# A nanobody interface on Sphingobium arginine deiminase

The target was arginine deiminase from Sphingobium, possibly a single domain of it: MTLDPADMKAFDACARIVTLASLHMDANDADALVRLFTEDLEFVRPSTYPDVAIRGRAELHAAIAERDRHMVSRHIASNIAPYRVSADRIVVKSYFTHFRGWRDIGSDEPIPITETLRSMGEYEDHLVCADGEWLIARRVAKFLFGGL

The starting binder was a nanobody (VHH): QVQLVESGGGLVQAGGSLRLSCAVSGRTNFLYFMGWFRQAPGKEREFVAGILLRRGTTYVADSAKGRFTISRDNAKNSVYLQMDSLKPEDTALYYCAADDWFSKSFQTKSRLFEYWGQGTQVTVSS

Predicted structure:
């Protein structure tokens, strides 16, 4: 816990950005999502081979905008812990719990939990501050459960 | 874990045919996309063909259109690449790839895919 009021404000902003990233991703709002990241962002995903990464807003935008509309996805951010690195750099560590399922477009029927894909892992987000705005420059995802 | 194993490569004369297979095992129900990339010596991996696993939509690179067909067999957890009218420039190491997403706009960027097989060699002699 920090006692510095400036840290508390910056930590709250960075934690909100991490939460909003999950919400925008799950809403398929590619425009809103990429605005939370720097132009030259890097989103590193776990891989059975080295260096799987989405680089830059255009690639991130496409990953969300071109998603199958039958997919329903929810990333639940939790244990969100910001740490100051410098005046303009904050690292946020968090857990994610991810549910994914499929249903007909326009259906509001709940997907049975037994038919959902579930995974859990960790995000390490490196945020930078530019012109008073915190943005994610680098996200590293690490799966711990679920195998993806 | 997801594991991908390619088979079906070999030596073939120009104009001939081969059928590549990719068997997938493990926690496969997360997968959205499976497909094939290839890499000739000294070149980067390039996209060949892919299929969206739930809808069956296929994508084929321009260099392979009309000659290569991708298909899947859900019962065998397998994806196949039928390669007809083979040319010497098709000589390459062919990799099966899979991911829980796919971007039509960036399908040529192999670094966007998480799961890969070890590759199977296709050699087309003149």
């Amino acid at each position: 816990m920090t006692l510095d009021p400036a840290d508390m404000k910056a930590f709250d902003a960075c934690a909100r950005i991490v939460t909003l990233a999950s919400l925008h991703m799950d809403a398929n709002d590619a425009d809103a999502l990429v605005r939370l990241f720097t132009e030259d962002l890097e989103f590193v995903r776990p891989s059975t081979y080295p260096d799987v990464a989405i680089r830059g807003r255009a690639e991130l935008h496409a990953a969300i905008a071109e998603r199958d509309r039958h997919m329903v996805s929810r990333h639940i951010a939790s244990n969100i812990a910001p740490y100051r690195v410098s005046a303009d750099r904050i690292v946020v560590k968090s857990y994610f719990t991810h549910f994914r399922g499929w249903r007909d477009i326009g259906s509001d029927e709940p997907i049975p939990i037994t038919e959902t894909l579930r995974s859990m892992g960790e995000y390490e987000d490196h945020l930078v501050c530019a012109d008073g705005e915190w943005l994610i420059a680098r996200r590293v995802a690490k799966f711990l459960f679920g195998g993806l | 874990q997801v594991q991908l194993v390619e088979s079906g490569g070999g030596l073939v004369q120009a104009g001939g045919s081969l059928r590549l297979s990719c068997a997938v095992s493990g926690r496969t129900n997360f997968l959205y996309f499976m497909g094939w990339f290839r890499q000739a010596p000294g070149k980067e991996r390039e996209f060949v063909a892919g299929i969206l696993l739930r809808r069956g939509t296929t994508y084929v690179a321009d260099s392979a259109k009309g000659r290569f067909t991708i298909s899947r067999d859900n019962a065998k957890n397998s994806v196949y690449l039928q390669m007809d009218s083979l040319k010497p420039e098709d000589t390459a190491l062919y990799y099966c790839a899979a991911d829980d997403w796919f971007s039509k706009s960036f399908q040529t960027k192999s670094r966007l895919f998480e799961y890969w097989g070890q590759g199977t060699q296709v050699t087309v002699s003149s």

The site on the target included a helix carrying E59, A62, A63, I64 and E66, and strand residues such as A53, I54, R55, R100, W102 and L117. Loops contributed R45, S47, R67, D68, H70 and the terminal G147 and L148. Residues are numbered sequentially along each chain, not by an antibody scheme. All structures and effects described here came from computation rather than experiment.

## CDR3 and the target's helix and loops

The first variant was F30→L/S105→P. Binder F30, in CDR1, had rested against target L117 and L148, while S105, in CDR3, hydrogen-bonded to target E66 through both backbone and side chain. The pair was computed to be strongly unfavorable and was dropped. No reliable binding pose emerged. Proline lacks an amide hydrogen and restricts the backbone, so it may have disrupted the loop beside the helix, although its effect could not be separated from that of the leucine.

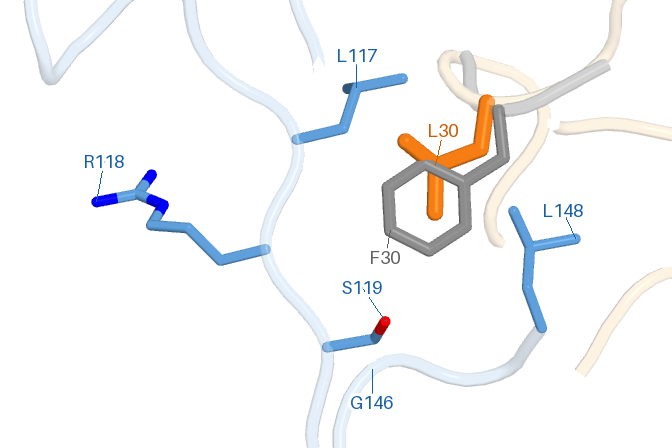
F30→L laid onto the earlier design's pose near target L117 and L148, with the old side chain gray, the new one orange and target residues blue. These views use one predicted model apiece and draw its polar contacts as dashes; some don't hold up in repeat predictions, and the text doesn't count them.

Y115→H changed a CDR3 residue that had no consistent contact with the target. The computed effect was neutral, so tyrosine stayed. Histidine only grazed target T48, which suggested that this position contributed little with either ring.

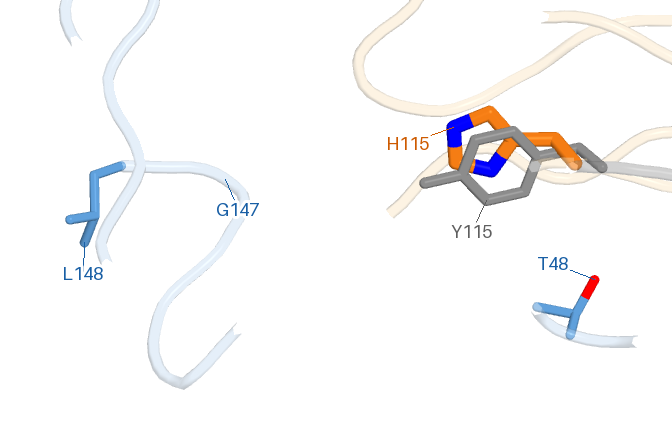
Y115→H with target T48, G147 and L148.

S105→F replaced the serine that hydrogen-bonded to target E66. This edit was computed to be favorable, and the variant became the best design so far. Phenylalanine kept a backbone hydrogen bond to E66 and lay across target E59, A62 and A63. Alanines leave a shallow, nonpolar patch on a helix, and covering it with a ring probably outweighed the loss of the hydroxyl. Nearby contacts shifted too: binder W101 now packed against target R67, and binder F102 formed a backbone hydrogen bond with target D68.

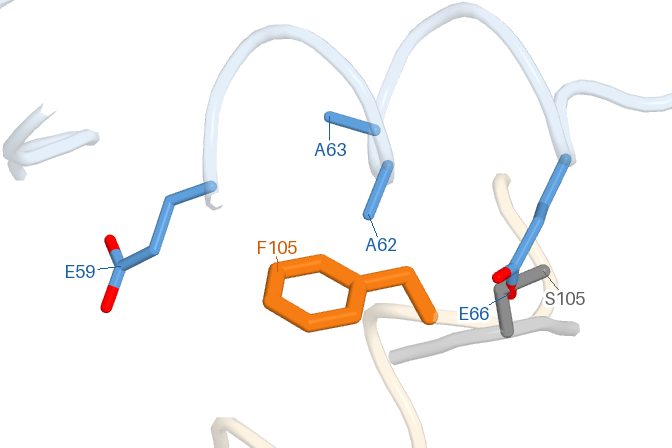
S105→F, with the old binder laid onto the new pose, beside target E59, A62, A63 and E66.

## The target's strand edge and its surroundings

Next came N29→Y/R111→L. In CDR1, N29 had hydrogen-bonded to the backbone of target G147. In CDR3, R111 had formed a salt bridge with target E59 and a hydrogen bond to the backbone of target A53, despite lying near the positive target R55. These edits were expected to hurt badly and were discarded. The complex could no longer be modelled with confidence. A leucine side chain offers neither charge nor hydrogen bonds, making the loss of arginine a plausible cause, though the tyrosine may have contributed.

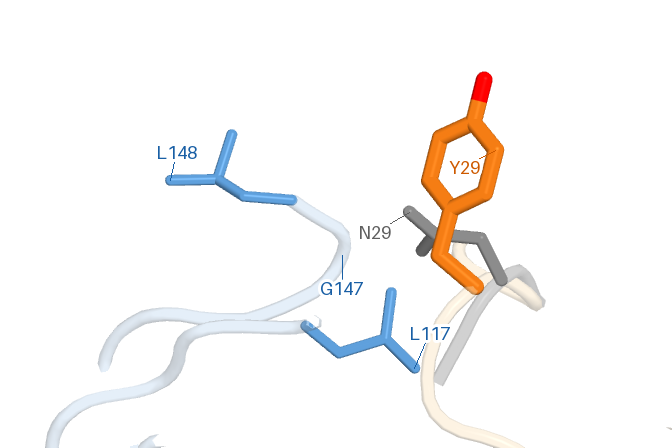
N29→Y laid onto the earlier design's pose near target L117, G147 and L148.

W101→L/R111→H altered the same arginine along with the CDR3 tryptophan, which sat against target R45, I64 and R67. The computation found this highly unfavorable, and neither edit was kept. Again there was no dependable pose. Leucine covers less surface than an indole ring, and histidine is shorter than arginine and mostly uncharged, so either edit could have removed an anchor.

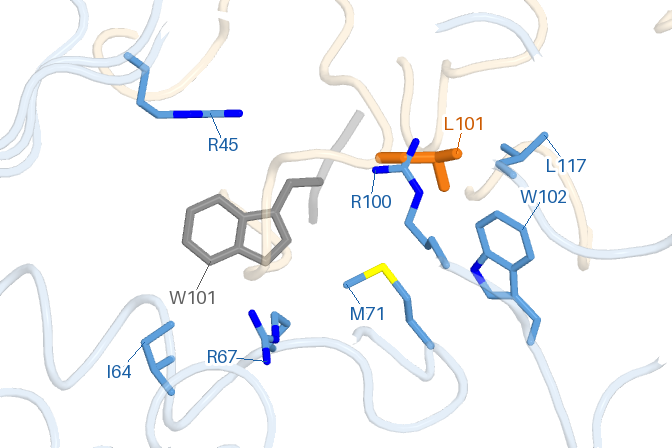
W101→L laid onto the earlier design's pose among target R45, I64, R67 and W102.

## CDR2 and the middle of CDR3

In R54→E/Q107→L, the CDR2 arginine had lain against target W102, whereas the CDR3 glutamine had no lasting target contact. Together the edits were expected to help greatly, and both were carried forward. Binder E54 still packed on W102, and L107 remained clear of the target. Elsewhere, binder Y32 gained packing against target M71 and R100, and binder R55 moved from target H70 to W102. Reversing the charge may have eased repulsion from target arginines and let the loops settle, but the contacts did not clearly explain the gain, and neither edit was tested alone.

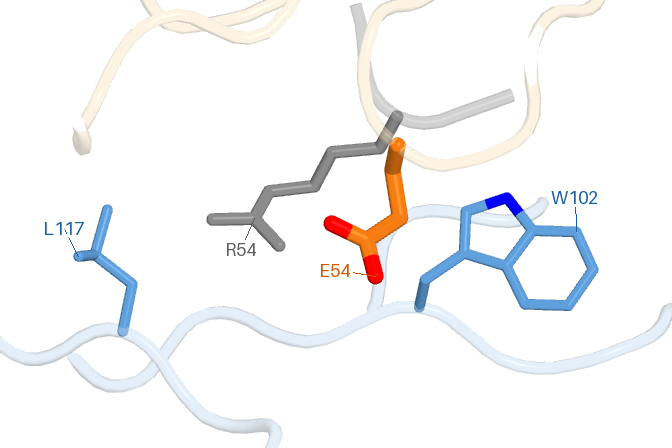
R54→E beside target W102 and L117.

D99→E/S103→M lengthened two CDR3 side chains. Binder D99 had made a salt bridge with target R45, and S103 had nestled against target A63 and hydrogen-bonded to its backbone. The result was computed to be very unfavorable, leaving the best design so far unchanged. E99 retained the salt bridge, while M103 touched target A63 and R67 but lost the hydrogen bond. Backbone hydrogen bonds from binder F102 to target D68 and from binder K104 to target E66 also disappeared. The added bulk may have pushed this stretch of the loop out of alignment.

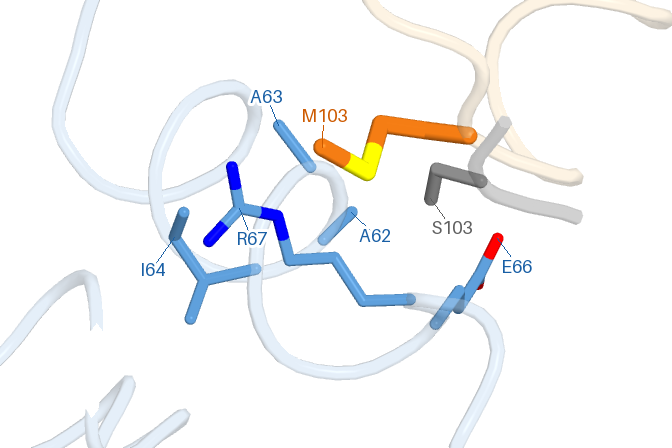
S103→M with target A63, E66 and R67.

## CDR1 and the later part of CDR3

F30→G/T108→V removed a CDR1 ring and a CDR3 hydroxyl. By now binder F30 engaged the target through a backbone hydrogen bond to R100, and T108 made no regular contact. The computed outcome was essentially unchanged, and the variant was set aside. G30 preserved the bond and V108 found no partner, so the ring at position 30 appeared dispensable in this pose.

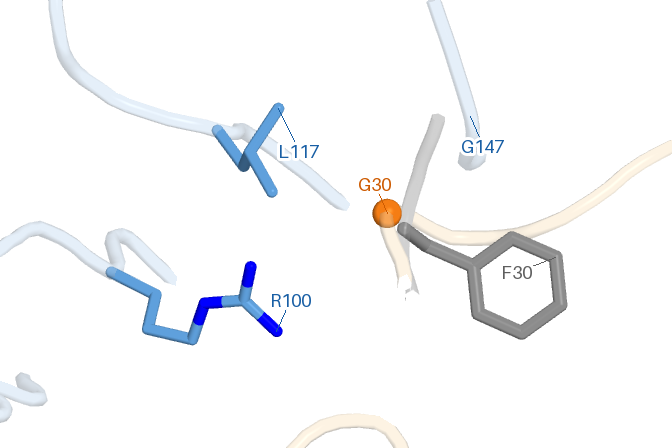
F30→G near target R100, L117 and G147.

The variant N29→Y/R111→V returned to a pair of positions tried earlier. Binder N29 now only brushed target L117, G147 and L148, while R111 still bonded to target A53 and E59. These edits were computed to be unfavorable and were not adopted. Y29 made glancing contact with target L117 and R118, and V111 merely skimmed target V52. Since position 29 had little to lose, the arginine's missing salt bridge and hydrogen bond were the likelier explanation.

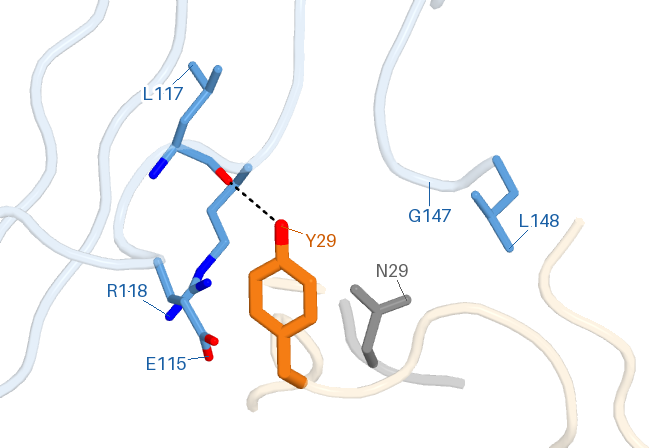
N29→Y with target L117, R118, G147 and L148.

Y32→F/L112→Y edited both loops again. Binder Y32 had hydrogen-bonded to target D68 and packed against it, M71 and R100. Binder L112 had rested on target I54, with its backbone bonded to target R45. The combination was expected to hurt severely, so both original residues stayed. F32 lost the hydrogen bond and lay against target M71 and W102. Y112 kept its backbone bond but left I54 to hydrogen-bond with target E59, and binder K109 lost its salt bridge to that glutamate. Tyrosine may have been too large for the space that leucine filled, though the edits were not separated.

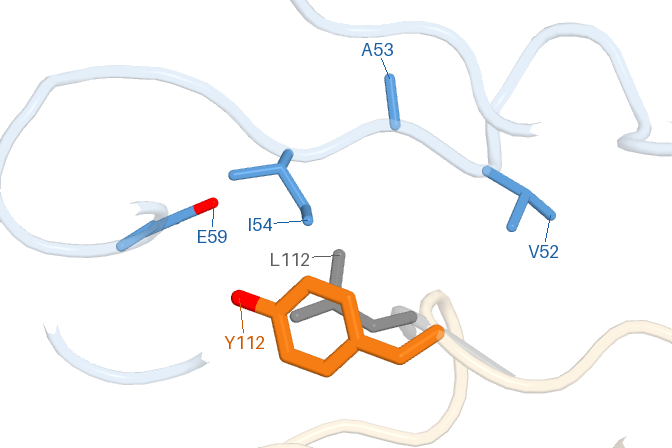
L112→Y with target V52, A53, I54 and E59.

N29→K placed a positive charge where asparagine had lightly touched target L117, G147 and L148. It was expected neither to help nor to hurt, and was not retained. Lysine made only faint contact with target R100 and L117, consistent with a position at the rim of the interface.

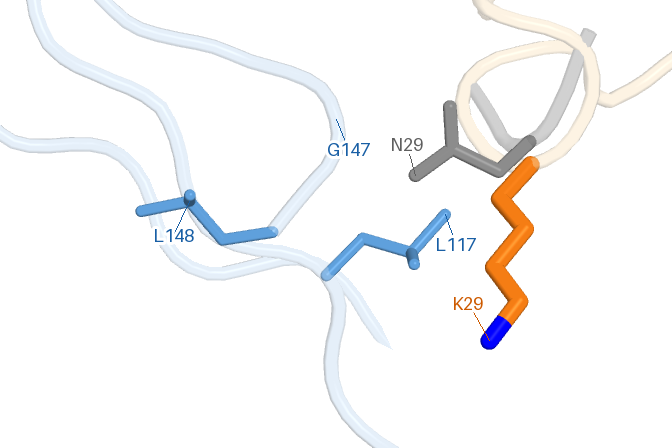
N29→K near target L117, G147 and L148.

F30→G/Y32→E replaced two aromatic residues of CDR1. F30 had offered its backbone to target R100, and Y32 had contacted target D68, M71 and R100. This pair was computed to be favorable and gave a new best design so far. G30 kept the backbone bond, but E32 gave up the tyrosine's contacts and sat near the like charge of target D68. Binder R55 regained target H70 and binder W101 added a backbone hydrogen bond to target R45, while binder D100 lost its salt bridge to R45 and binder F102 its bond to D68. These mixed changes did not readily explain the improvement. The earlier neutral variant containing F30→G pointed toward Y32→E or the combination. The result also suggested that losing the tyrosine hydroxyl had not been the main problem in Y32→F/L112→Y.

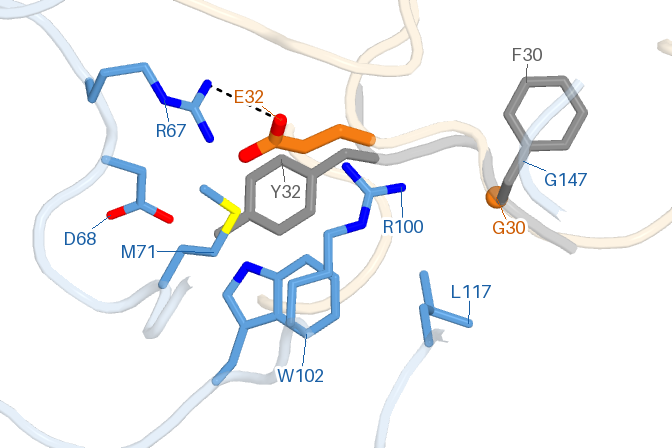
F30→G/Y32→E with target D68, M71, R100 and W102.

## The helix face and the loop that follows it

F105→S/E114→D restored the original serine and shortened a CDR3 acid. Binder F105 had covered target E59, A62, A63 and E66, and E114 had packed against target R45 and S47. The computed effect was negligible, and the edits were left out. S105 touched less of the helix but kept the backbone bond to E66. D114 formed a salt bridge with R45 and a hydrogen bond to S47, although binder D99 lost its own bridge to R45. Either the aspartate offset the missing ring, or the ring mattered less in this background.

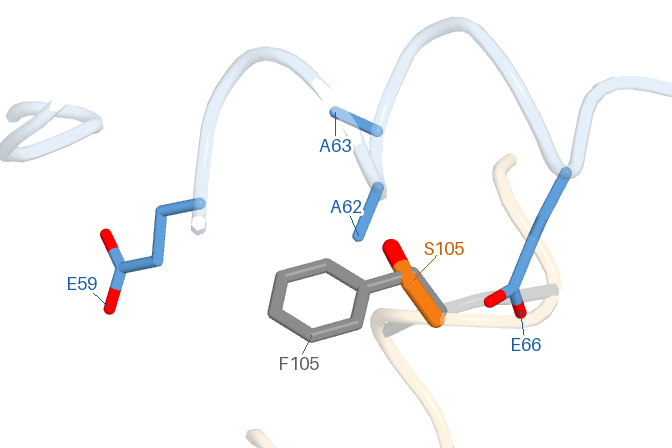
F105→S beside target E59, A62, A63 and E66.

F105→N/R111→N put asparagine in place of both the ring on the helix and the arginine linking target A53 and E59. The variant was computed to be markedly unfavorable and was rejected. N105 still touched target A62 and bonded to E66 through its backbone, while N111 scarcely reached target V52. Because a small polar residue had just been tolerated at position 105, the arginine's loss was the stronger suspect.

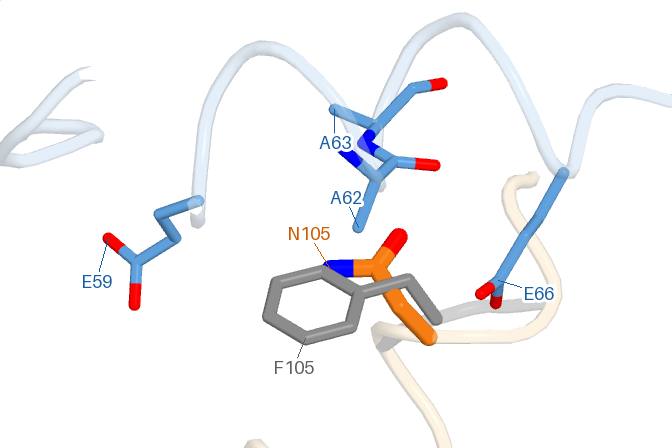
F105→N beside target E59, A62, A63 and E66.

R55→T shortened the binder's CDR2 arginine, which had formed a salt bridge with target D68, hydrogen-bonded to target H70, and packed on H70 and W102. The edit was computed to make little difference, so arginine remained. Threonine kept only the packing on H70. The lost polar contacts may have been worth little more than the cost of stripping water from the charged groups.

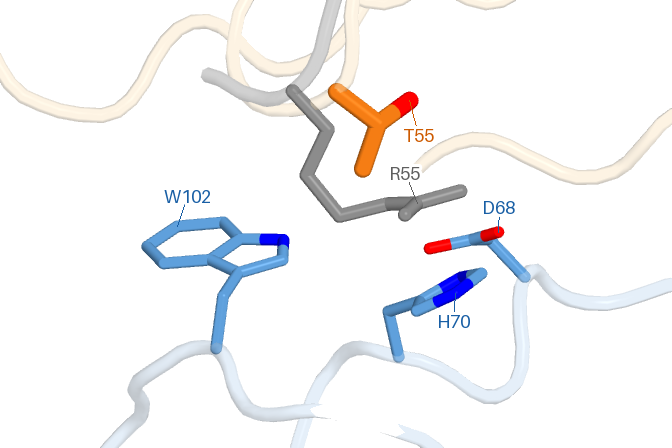
Binder R55→T with target D68, H70 and W102.

## What the target wants from a binder

The best design overall carried F30→G, Y32→E, R54→E, S105→F and Q107→L. It was computed to be far more favorable than the starting nanobody, with a confidently predicted interface.

Its sequence was: QVQLVESGGGLVQAGGSLRLSCAVSGRTNGLEFMGWFRQAPGKEREFVAGILLERGTTYVADSAKGRFTISRDNAKNSVYLQMDSLKPEDTALYYCAADDWFSKFFLTKSRLFEYWGQGTQVTVSS

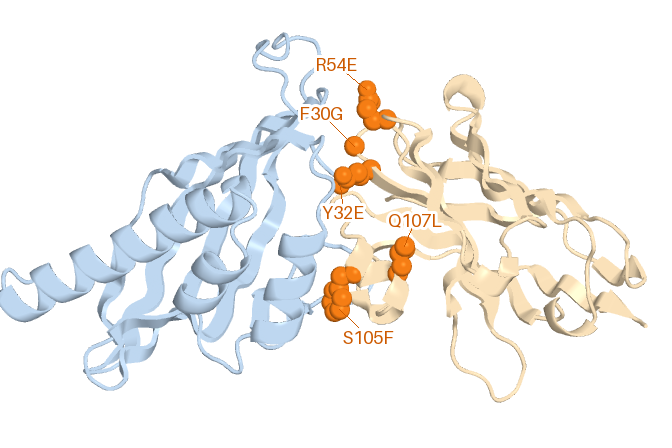
The whole final complex, with the target pale blue, the binder pale orange and the side chains that differ from the start shown as orange spheres.

The predictions favored an interface carried mainly by CDR3. Binder position 111 suited a long, positive side chain able to reach target E59 and the backbone of A53. Every variant that replaced this arginine fared worse, although each also carried another edit. With similar caution, the results favored tryptophan at binder position 101 against target R45, I64 and R67, aspartate at 99 beside target R45, a small hydrogen-bonding residue at 103 next to target A63, and leucine at 112 on target I54. Phenylalanine at 105 was expected to help by covering the helix, though serine did about as well when paired with D114.

Outside CDR3, the predictions favored glutamate at binder positions 32 and 54, introduced together with G30 and L107 respectively, for reasons the contacts left unclear. Binder positions 29, 55 and 115 tolerated the single edits tried, and position 30 needed only its backbone to engage target R100. The changes to avoid, according to the predictions, were removing R111, shrinking W101, adding bulk at 99, 103 or 112, and placing proline at 105.